Designing a minibinder against Cmr5

The target is the CRISPR type III-B/RAMP module-associated protein Cmr5.

Target sequence: MLNLDYICIEIGQSMPKGKDPQNDIRKAIGVLREDGVYAMFLWLEDKDKEIKQKLIKLLNKDEIKQYLLNNSESFNKDNFNKFCEQLKNIAADLDKLLFAKKILERTLTYALYHAKIGEKNG

Starting binder sequence: SQAELREEVAQLQDVIEGQLALGKQMLGDDPTVKKFAAEYNKLKAAGKVSEEAIDALEDLGVELYEKLSKAIKAAQ

Folding the sequences together gives this model.
């Protein structure tokens, strides 16, 4: 059964736990809300590449990438410059940009919840 | 400020509604789903948003997330 929240929770629960990742996730949400998708990925490339890689994994889920990209394409996880060009291309389509922003924010919110549970158990 | 609190609620609205929809789908009439929905509806109807109301909603969101996360792992 495919549900976008299911996918977002699945990726969110794979995020690192603890105070440091919790802070990076919270800051990433802030950058996403204020400055947009591209700015958030630039910030993560500088500050927390593990979270960046998890978010690229989210975008590479079949239903998501097939909507955001052309047939057979995947977001490049290994070459950040090529990944950024892909983000710039989807930014030209407002519907795709808004969709990407929504699923990224949703996933980061779930990751924040996950980090809070780890803090409690930790 | 009220402006900041209202913006925070607006930014969370999409996530909360998605979480409730998945919660109903996977957990049915679970007490946490019902409490989360009730608290969210109360906050939407309020003339003023309190920090306590947002904290209560966040606590229920984390609780519901934990139940959903376990259900998703069990389905894998």
């Amino acid at each position: 059964m495919l549900n976008l929240d299911y996918i977002c929770i699945e990726i969110g629960q794979s995020m690192p736990k603890g105070k440091d990742p919790q802070n990076d996730i919270r800051k990433a949400i802030g950058v996403l809300r204020e400055d947009g998708v591209y700015a958030m990925f630039l910030w993560l490339e500088d500050k927390d590449k593990e979270i960046k890689q998890k978010l690229i994994k989210l975008l590479n889920k079949d239903e998501i990438k097939q909507y955001l990209l052309n047939n057979s394409e995947s977001f490049n996880k290994d070459n950040f410059n090529k990944f950024c060009e892909q983000l710039k291309n989807i930014a030209a389509d407002l519907d795709k940009l808004l969709f990407a922003k929504k699923i990224l924010e949703r996933t980061l919110t779930y990751a924040l919840y996950h980090a809070k549970i780890g803090e409690k158990n930790g | 400020s009220q402006a900041e609190l209202r913006e925070e609620v607006a930014q969370l609205q999409d996530v909360i509604e998605g979480q409730l929809a998945l919660g109903k789908q996977m957990l049915g009439d679970d007490p946490t789903v019902k409490k989360f929905a009730a608290e969210y509806n109360k906050l939407k109807a309020a003339g003023k948003v309190s920090e306590e109301a947002i904290d209560a909603l966040e606590d229920l969101g984390v609780e519901l997330y934990e139940k959903l996360s376990k259900a998703i792992k069990a389905a894998q």

Every structure and every effect on binding described here comes from computation, not from experiment.

1. What is the predicted binding outcome of L22E in the starting binder? Result: A reduction, so the starting binder remains the parent, the best design so far. L22, on binder helix 1, lies against target N3, D5 and Y6, whereas the variant cannot be placed reliably on the target. Glutamate probably suits this spot poorly because it replaces a nonpolar side chain with a negative charge beside target D5.

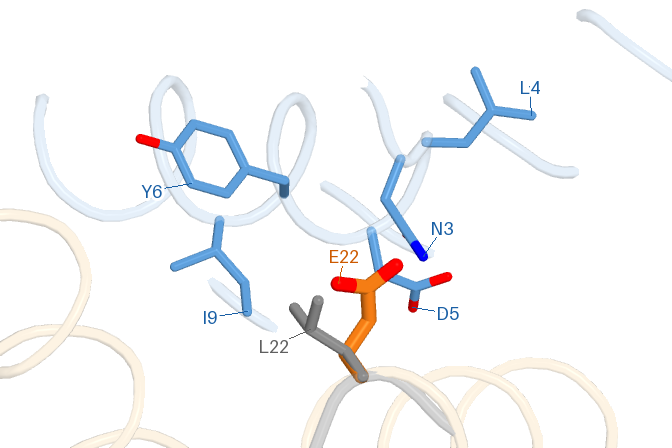
L22E, overlaid on the parent's pose near target N3, D5 and Y6, with the old side chain gray, the new one orange and target residues blue. Only one of the repeated predictions is pictured each time, with dashes for its possible hydrogen bonds; some don't hold up in repeat predictions, and the text doesn't count them.

2. Does G18I/E58L/V62M/E66V do anything to predicted binding? Result: Yes, it weakens it greatly, and the parent stays. In the parent, G18 on helix 1 grazes target D5 and Y110. On helix 3, E58 forms a salt bridge with target K116, V62 meets target Y113 and I117, and E66 also touches that isoleucine. The variant's position is uncertain. Crowding at 18 or loss of the charge pair could contribute, but no edit is isolated.

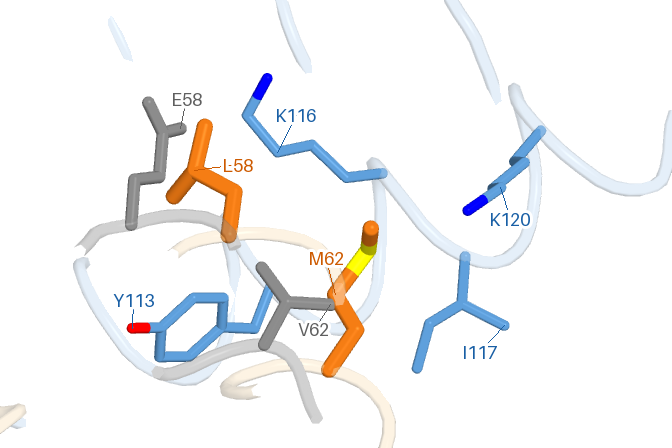
V62M and E58L beside target Y113, K116 and I117.

3. Is Q13M/Q19M/D30N/Y65F predicted to make this a better binder? Result: Yes, and it becomes the parent. On helix 1, M19 keeps glutamine's contact with target Y110 and adds Y113. On helix 3, F65 gives up tyrosine's hydrogen bond to target H114, stays among target I9, Y110, Y113, H114 and I117, and adds target Q13. Binder V62 leaves target I117, and binder positions 13 and 30 make no lasting contact. Methionine may suit the aromatic surface, but the credit cannot be divided among the edits.

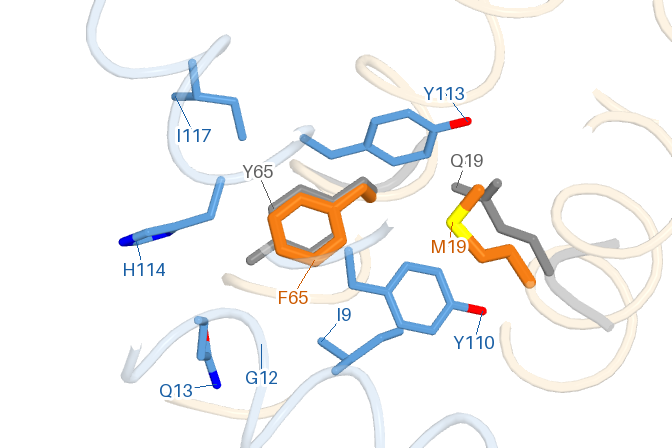
Y65F and Q19M with target I9, Q13, Y110, Y113, H114 and I117.

4. Is the Q11H/G18S/L64V/F65Y variant expected to bind less or more avidly than the parent? Result: Less avidly, so it is dropped. On helix 1, glancing contacts become hydrogen bonds, from H11 to target R33 and from S18 to target R106. Binder position 64 stays off the interface, and Y65 loses contact with target Q13. Binder L22 separates from target N3 and D5, and binder Q25 loses its hydrogen bond to that asparagine. These losses may outweigh the new bonds.

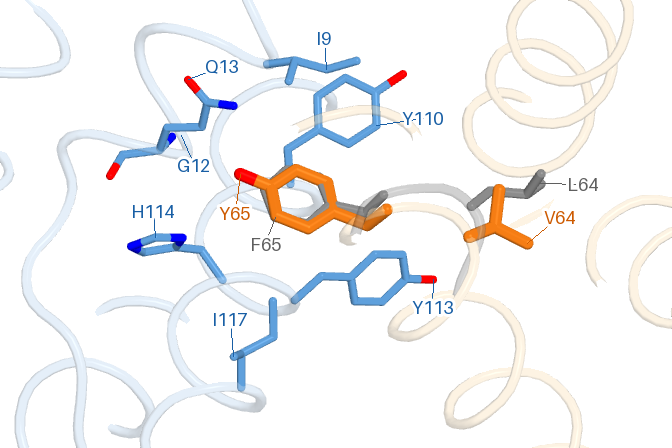
F65Y and L64V with target I9, Q13, Y110, Y113 and H114.

5. If V62A/F65Y/E66R/S69D were the only difference from the parent, would modelled binding remain the same? Result: No, it would decrease, and the parent stands. These helix 3 positions largely keep their partners, and Y65 hydrogen-bonds to target Q13 and H114. However, R66 brings a positive charge near target K120. Binder E58 also loses its salt bridge to target K116, while binder L68 and I72 lose target I9 and Y6, respectively. Repulsion and looser packing are plausible causes.

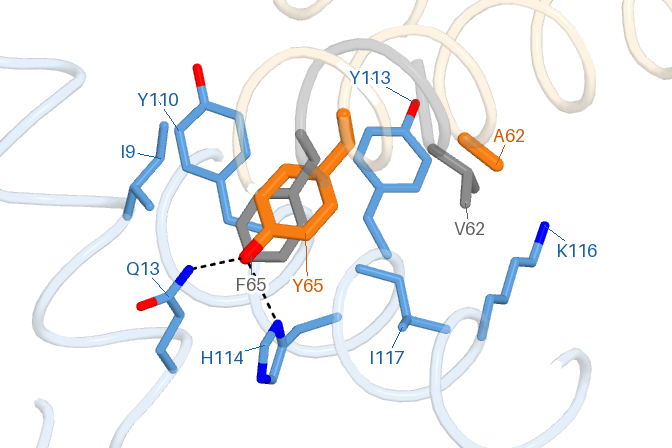
F65Y and V62A with target Q13, Y113, H114 and K116.

6. What is the computed binding outcome of G18K/V62D/F65Y/E66I? Result: A large reduction, and the edits are discarded. The parent's G18 lies close to target D5 and R106, while its V62, F65 and E66 cover the patch around target Y113 and I117. No dependable bound structure emerges for the variant. Lysine may be too large at 18, and aspartate at 62 would put a charge against an aromatic ring, but neither is tested alone.

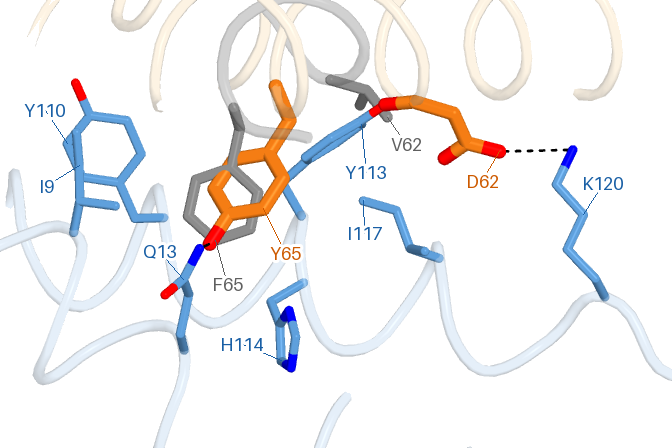
F65Y and V62D near target Y110, Y113, H114 and I117.

7. Does D14Q/V62L/F65I/A75I affect predicted binding at all? Result: Yes, it weakens it sharply, so the parent is kept. In the parent, D14 on helix 1 forms a salt bridge and a backbone hydrogen bond with target R106. Binder V62 rests on target Y113, F65 fills the adjoining site, and A75 skims target Y6. The variant has no trustworthy placement, so the loss of the charge at 14 and of the ring at 65 are only possible explanations.

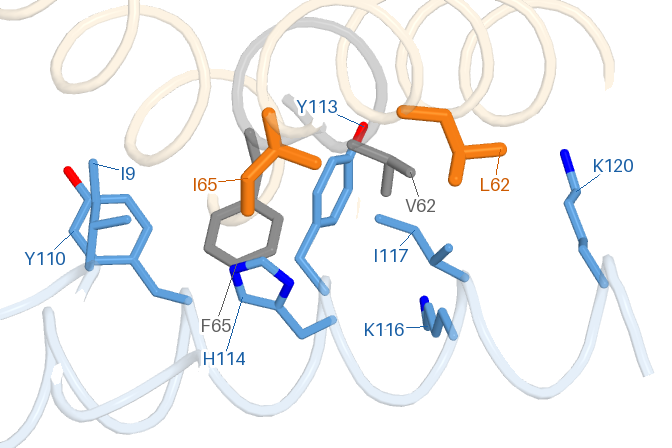
F65I and V62L near target I9, Y110, Y113 and I117.

8. Is K67L expected to make this a better binder? Result: Yes, a far better one, and it becomes the parent. Neither lysine nor leucine at this helix 3 position touches the target consistently. Elsewhere, binder E8 gains a salt bridge with target R33, binder V62 regains target I117, and binder S69 loses its hydrogen bond to target Q13. Leucine might settle the binder's own helices, but direct contacts do not explain the gain.

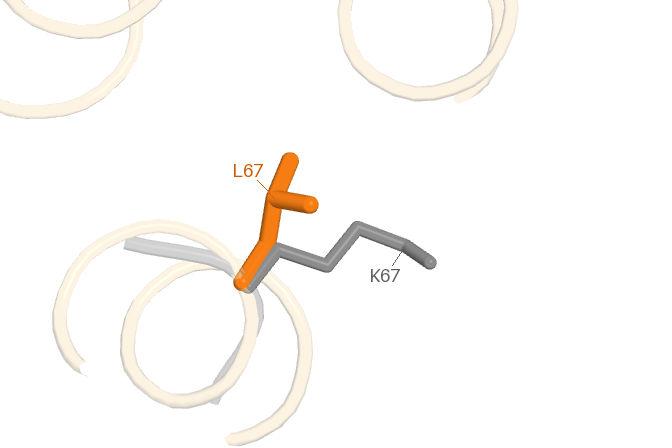
K67L, with no target residue near enough to be drawn.

9. Is the E8Y/L12M/L68F/A75Y variant predicted to bind less or more avidly than the parent? Result: Much less avidly, and it is set aside. On helix 1, Y8 loses the salt bridge to target R33, and M12 loses a faint contact with target Y113. On helix 3, F68 still meets target I9, Y75 still only brushes target Y6, and S69 regains its bond to target Q13. The larger side chains find no new partners, and the missing charge pair may add to the cost.

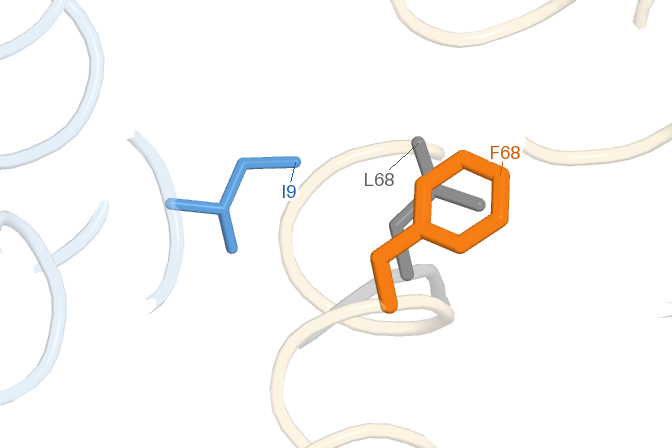
L68F next to target I9.

10. If K73D were the only difference from the parent, would computed binding remain the same? Result: Yes, about the same, so the parent is retained. On helix 3, lysine leans against target Q13, whereas aspartate hydrogen-bonds to it. That glutamine is polar but uncharged, which may be why it accepts a neighbour of either charge.

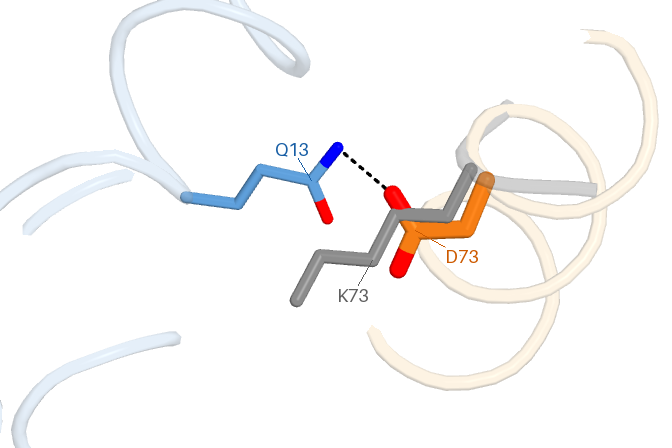
K73D next to target Q13.

11. What is the predicted binding outcome of E66F/I72G? Result: A steep reduction, leaving the parent in place. On the parent's helix 3, E66 contacts target I117, and I72 nestles against target Y6 and I9. How the variant would sit is unclear. Glycine removes a nonpolar side chain and tends to destabilize helices, making it a likely cause, though F66 may share the blame.

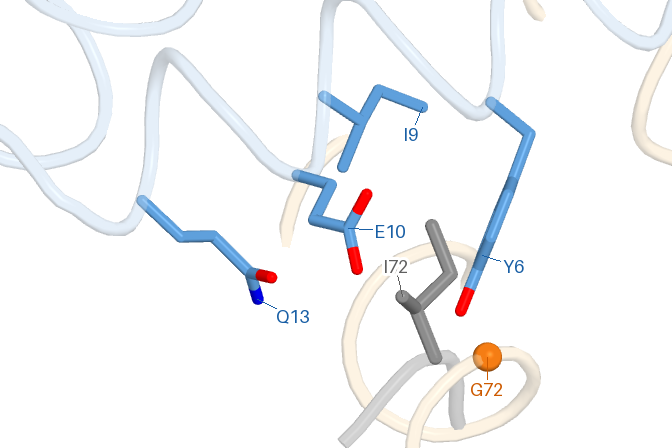
I72G near target Y6, I9, E10 and Q13.

12. Does V15M/Q25A do anything to modelled binding? Result: Not really, it is neutral and is not carried forward. On helix 1, M15 keeps valine's contacts with target R106, T109 and Y110 and also reaches Y113. Binder A25 gives up fleeting contacts with target M1 and N3. Position 15 appears to have room for a longer nonpolar side chain, although the two edits could offset each other.

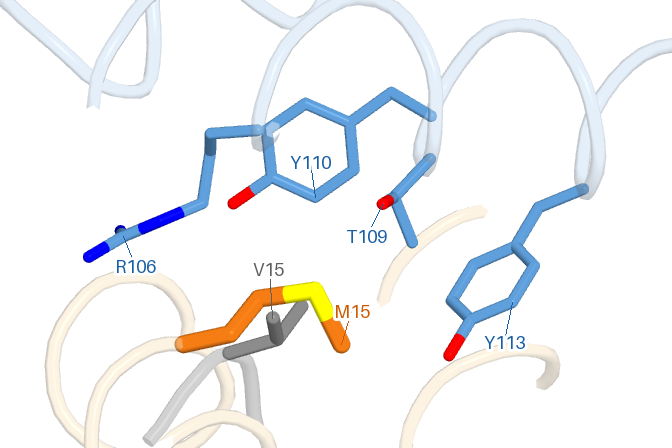
V15M with target R106, T109, Y110 and Y113.

13. Is M19A/I72R predicted to make this a better binder? Result: No, a far worse one, and the parent stays. Binder A19 hardly reaches target Y110, on which methionine rests. Binder R72 keeps target Y6, meets E10 and hydrogen-bonds to Q13, but leaves target I9. Polar links from binder E8, Q11 and Q76 to target R33, E105 and E10, respectively, also disappear. Arginine's new contacts apparently cannot make up for the lost packing and bonds.

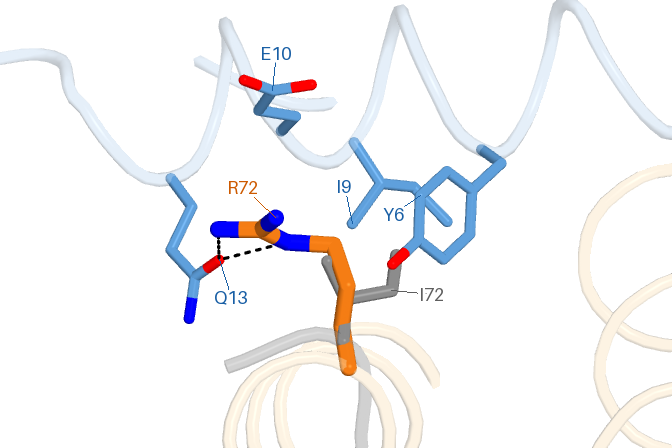
I72R with target Y6, I9, E10 and Q13.

14. Is the F65Y variant expected to bind less or more avidly than the parent? Result: About equally avidly, so F65 is kept. Either ring sits among target I9, Y110, Y113, H114 and I117. Tyrosine adds a hydrogen bond to target H114, while binder positions 65 and 73 both lose contact with target Q13. The ring seems to matter more than the hydroxyl, suggesting that the accompanying edits drive the outcomes of designs 3 to 6.

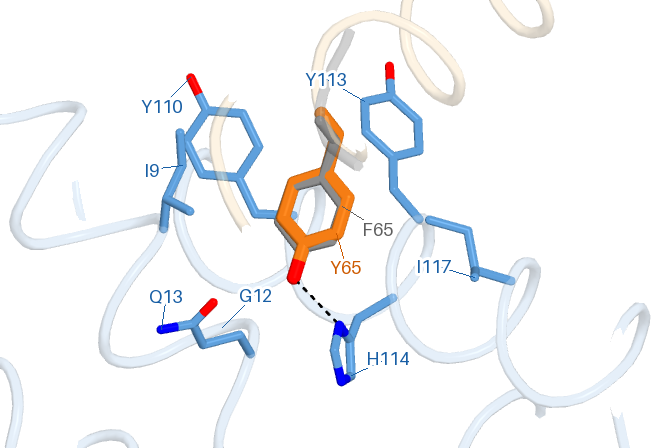
F65Y among target I9, Q13, Y110, Y113, H114 and I117.

15. If E7A/Q11Y were the only difference from the parent, would predicted binding remain the same? Result: No, it would increase, and this design becomes the parent. On helix 1, Q11 hydrogen-bonds to target R33 and E105. Y11 instead lies against target E105 and T109, hydrogen-bonding to the backbone of E105 and to T109. Binder position 7 has no stable contact either way. Tyrosine's mix of packing and hydrogen bonding is a plausible explanation, though the edits are not tested separately.

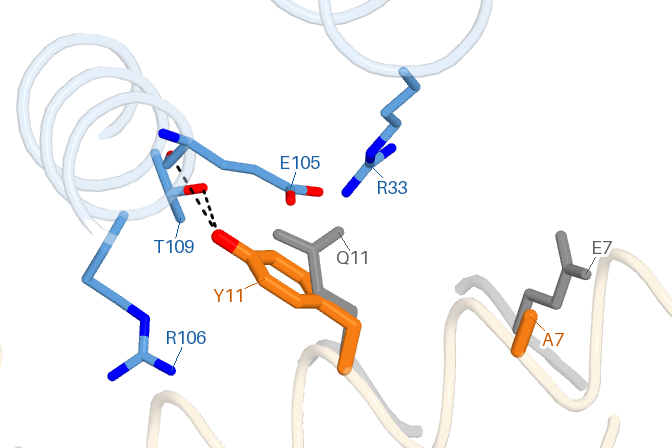
Q11Y and E7A with target R33, E105, R106 and T109.

16. What is the modelled binding outcome of G61Y? Result: A large reduction, so glycine is kept. On helix 3, G61 only grazes target Y113. Tyrosine presses against target T109, Y110 and Y113 and hydrogen-bonds to the T109 backbone, while binder E66 gains packing and a hydrogen bond with target Y113. However, binder E58, V62 and F65 lose target K116, I117 and Q13, respectively. The ring may act as a wedge that displaces its neighbours.

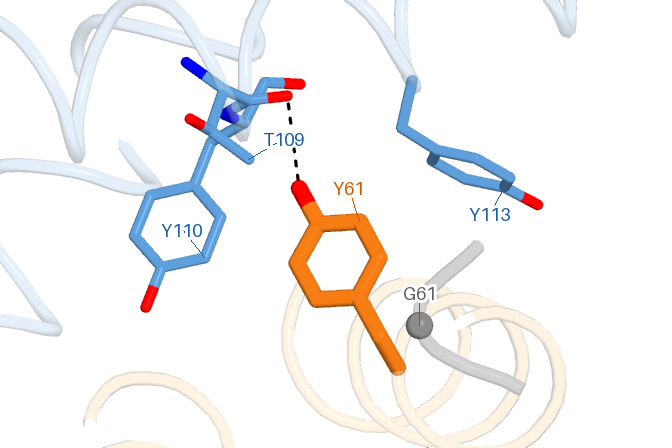
G61Y with target T109, Y110 and Y113.

17. Does D14E/E66H change computed binding at all? Result: Not really, it is neutral, and the parent stands. Binder E14 preserves the salt bridge to target R106, and binder H66 preserves the contact with target I117. Binder S69 gains a hydrogen bond to target Q13 as binder V62 loses target I117. Both replacements appear to do the same jobs as the originals.

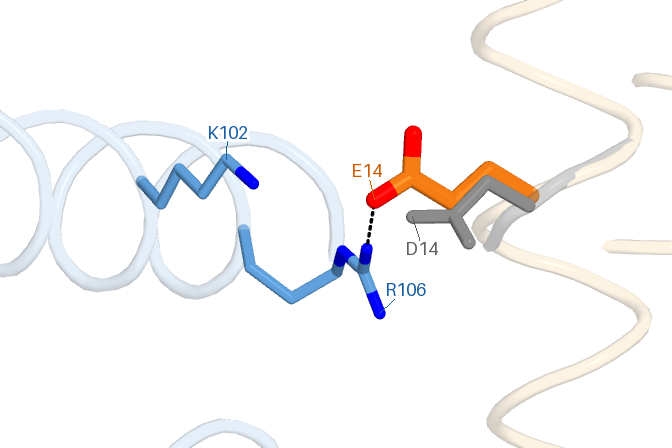
D14E near target K102 and R106.

The best design overall is design 15, which carries E7A/Q11Y/Q13M/Q19M/D30N/Y65F/K67L. It has a confidently modelled interface and is predicted to bind far better than the starting binder.

Final sequence: SQAELRAEVAYLMDVIEGMLALGKQMLGDNPTVKKFAAEYNKLKAAGKVSEEAIDALEDLGVELFELLSKAIKAAQ

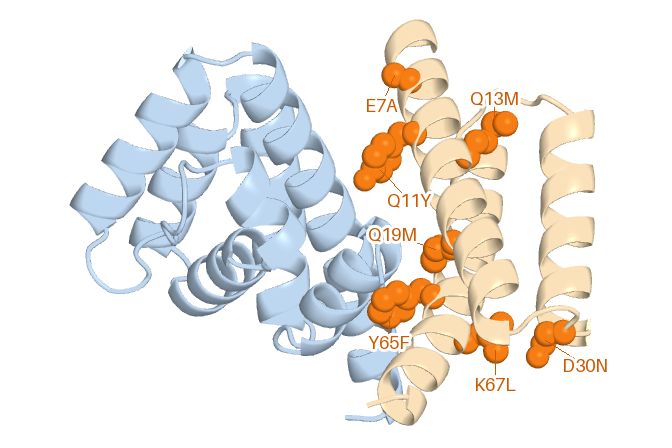
The final complex, with the target pale blue, the binder pale orange and side chains that differ from the start as orange spheres.

Against Cmr5, the predictions favor a nonpolar centre built from binder helices 1 and 3. Position 65 suits an aromatic ring, either F or Y, among target I9, Y110, Y113, H114 and I117. Around it, binder V15 (or methionine) and M19 cover target Y110, and binder V62 covers target Y113 and I117. Binder L22, M26, L68 and I72 cover the patch formed by target Y6 and I9. Leucine at binder position 67 is strongly favored despite making no consistent target contact.

At the edges, the favored design pairs acidic binder residues at 8, 14 and 58 with target R33, R106 and K116, respectively, and either D or E serves at 14. Binder Y11, introduced together with A7, engages target E105 and T109. Binder position 73 tolerates a charge reversal, and 66 tolerates histidine.

The predictions argue most directly against glutamate at binder position 22 and a bulky ring in place of G61. Less certainly, because the edits come in groups, they disfavor enlarging binder G18, removing the salt-bridging acids or the ring at 65, placing a positive charge at 66, and shrinking or charging the nonpolar residues at 19, 62 and 72. New contacts tend not to improve predicted binding when they displace several established ones.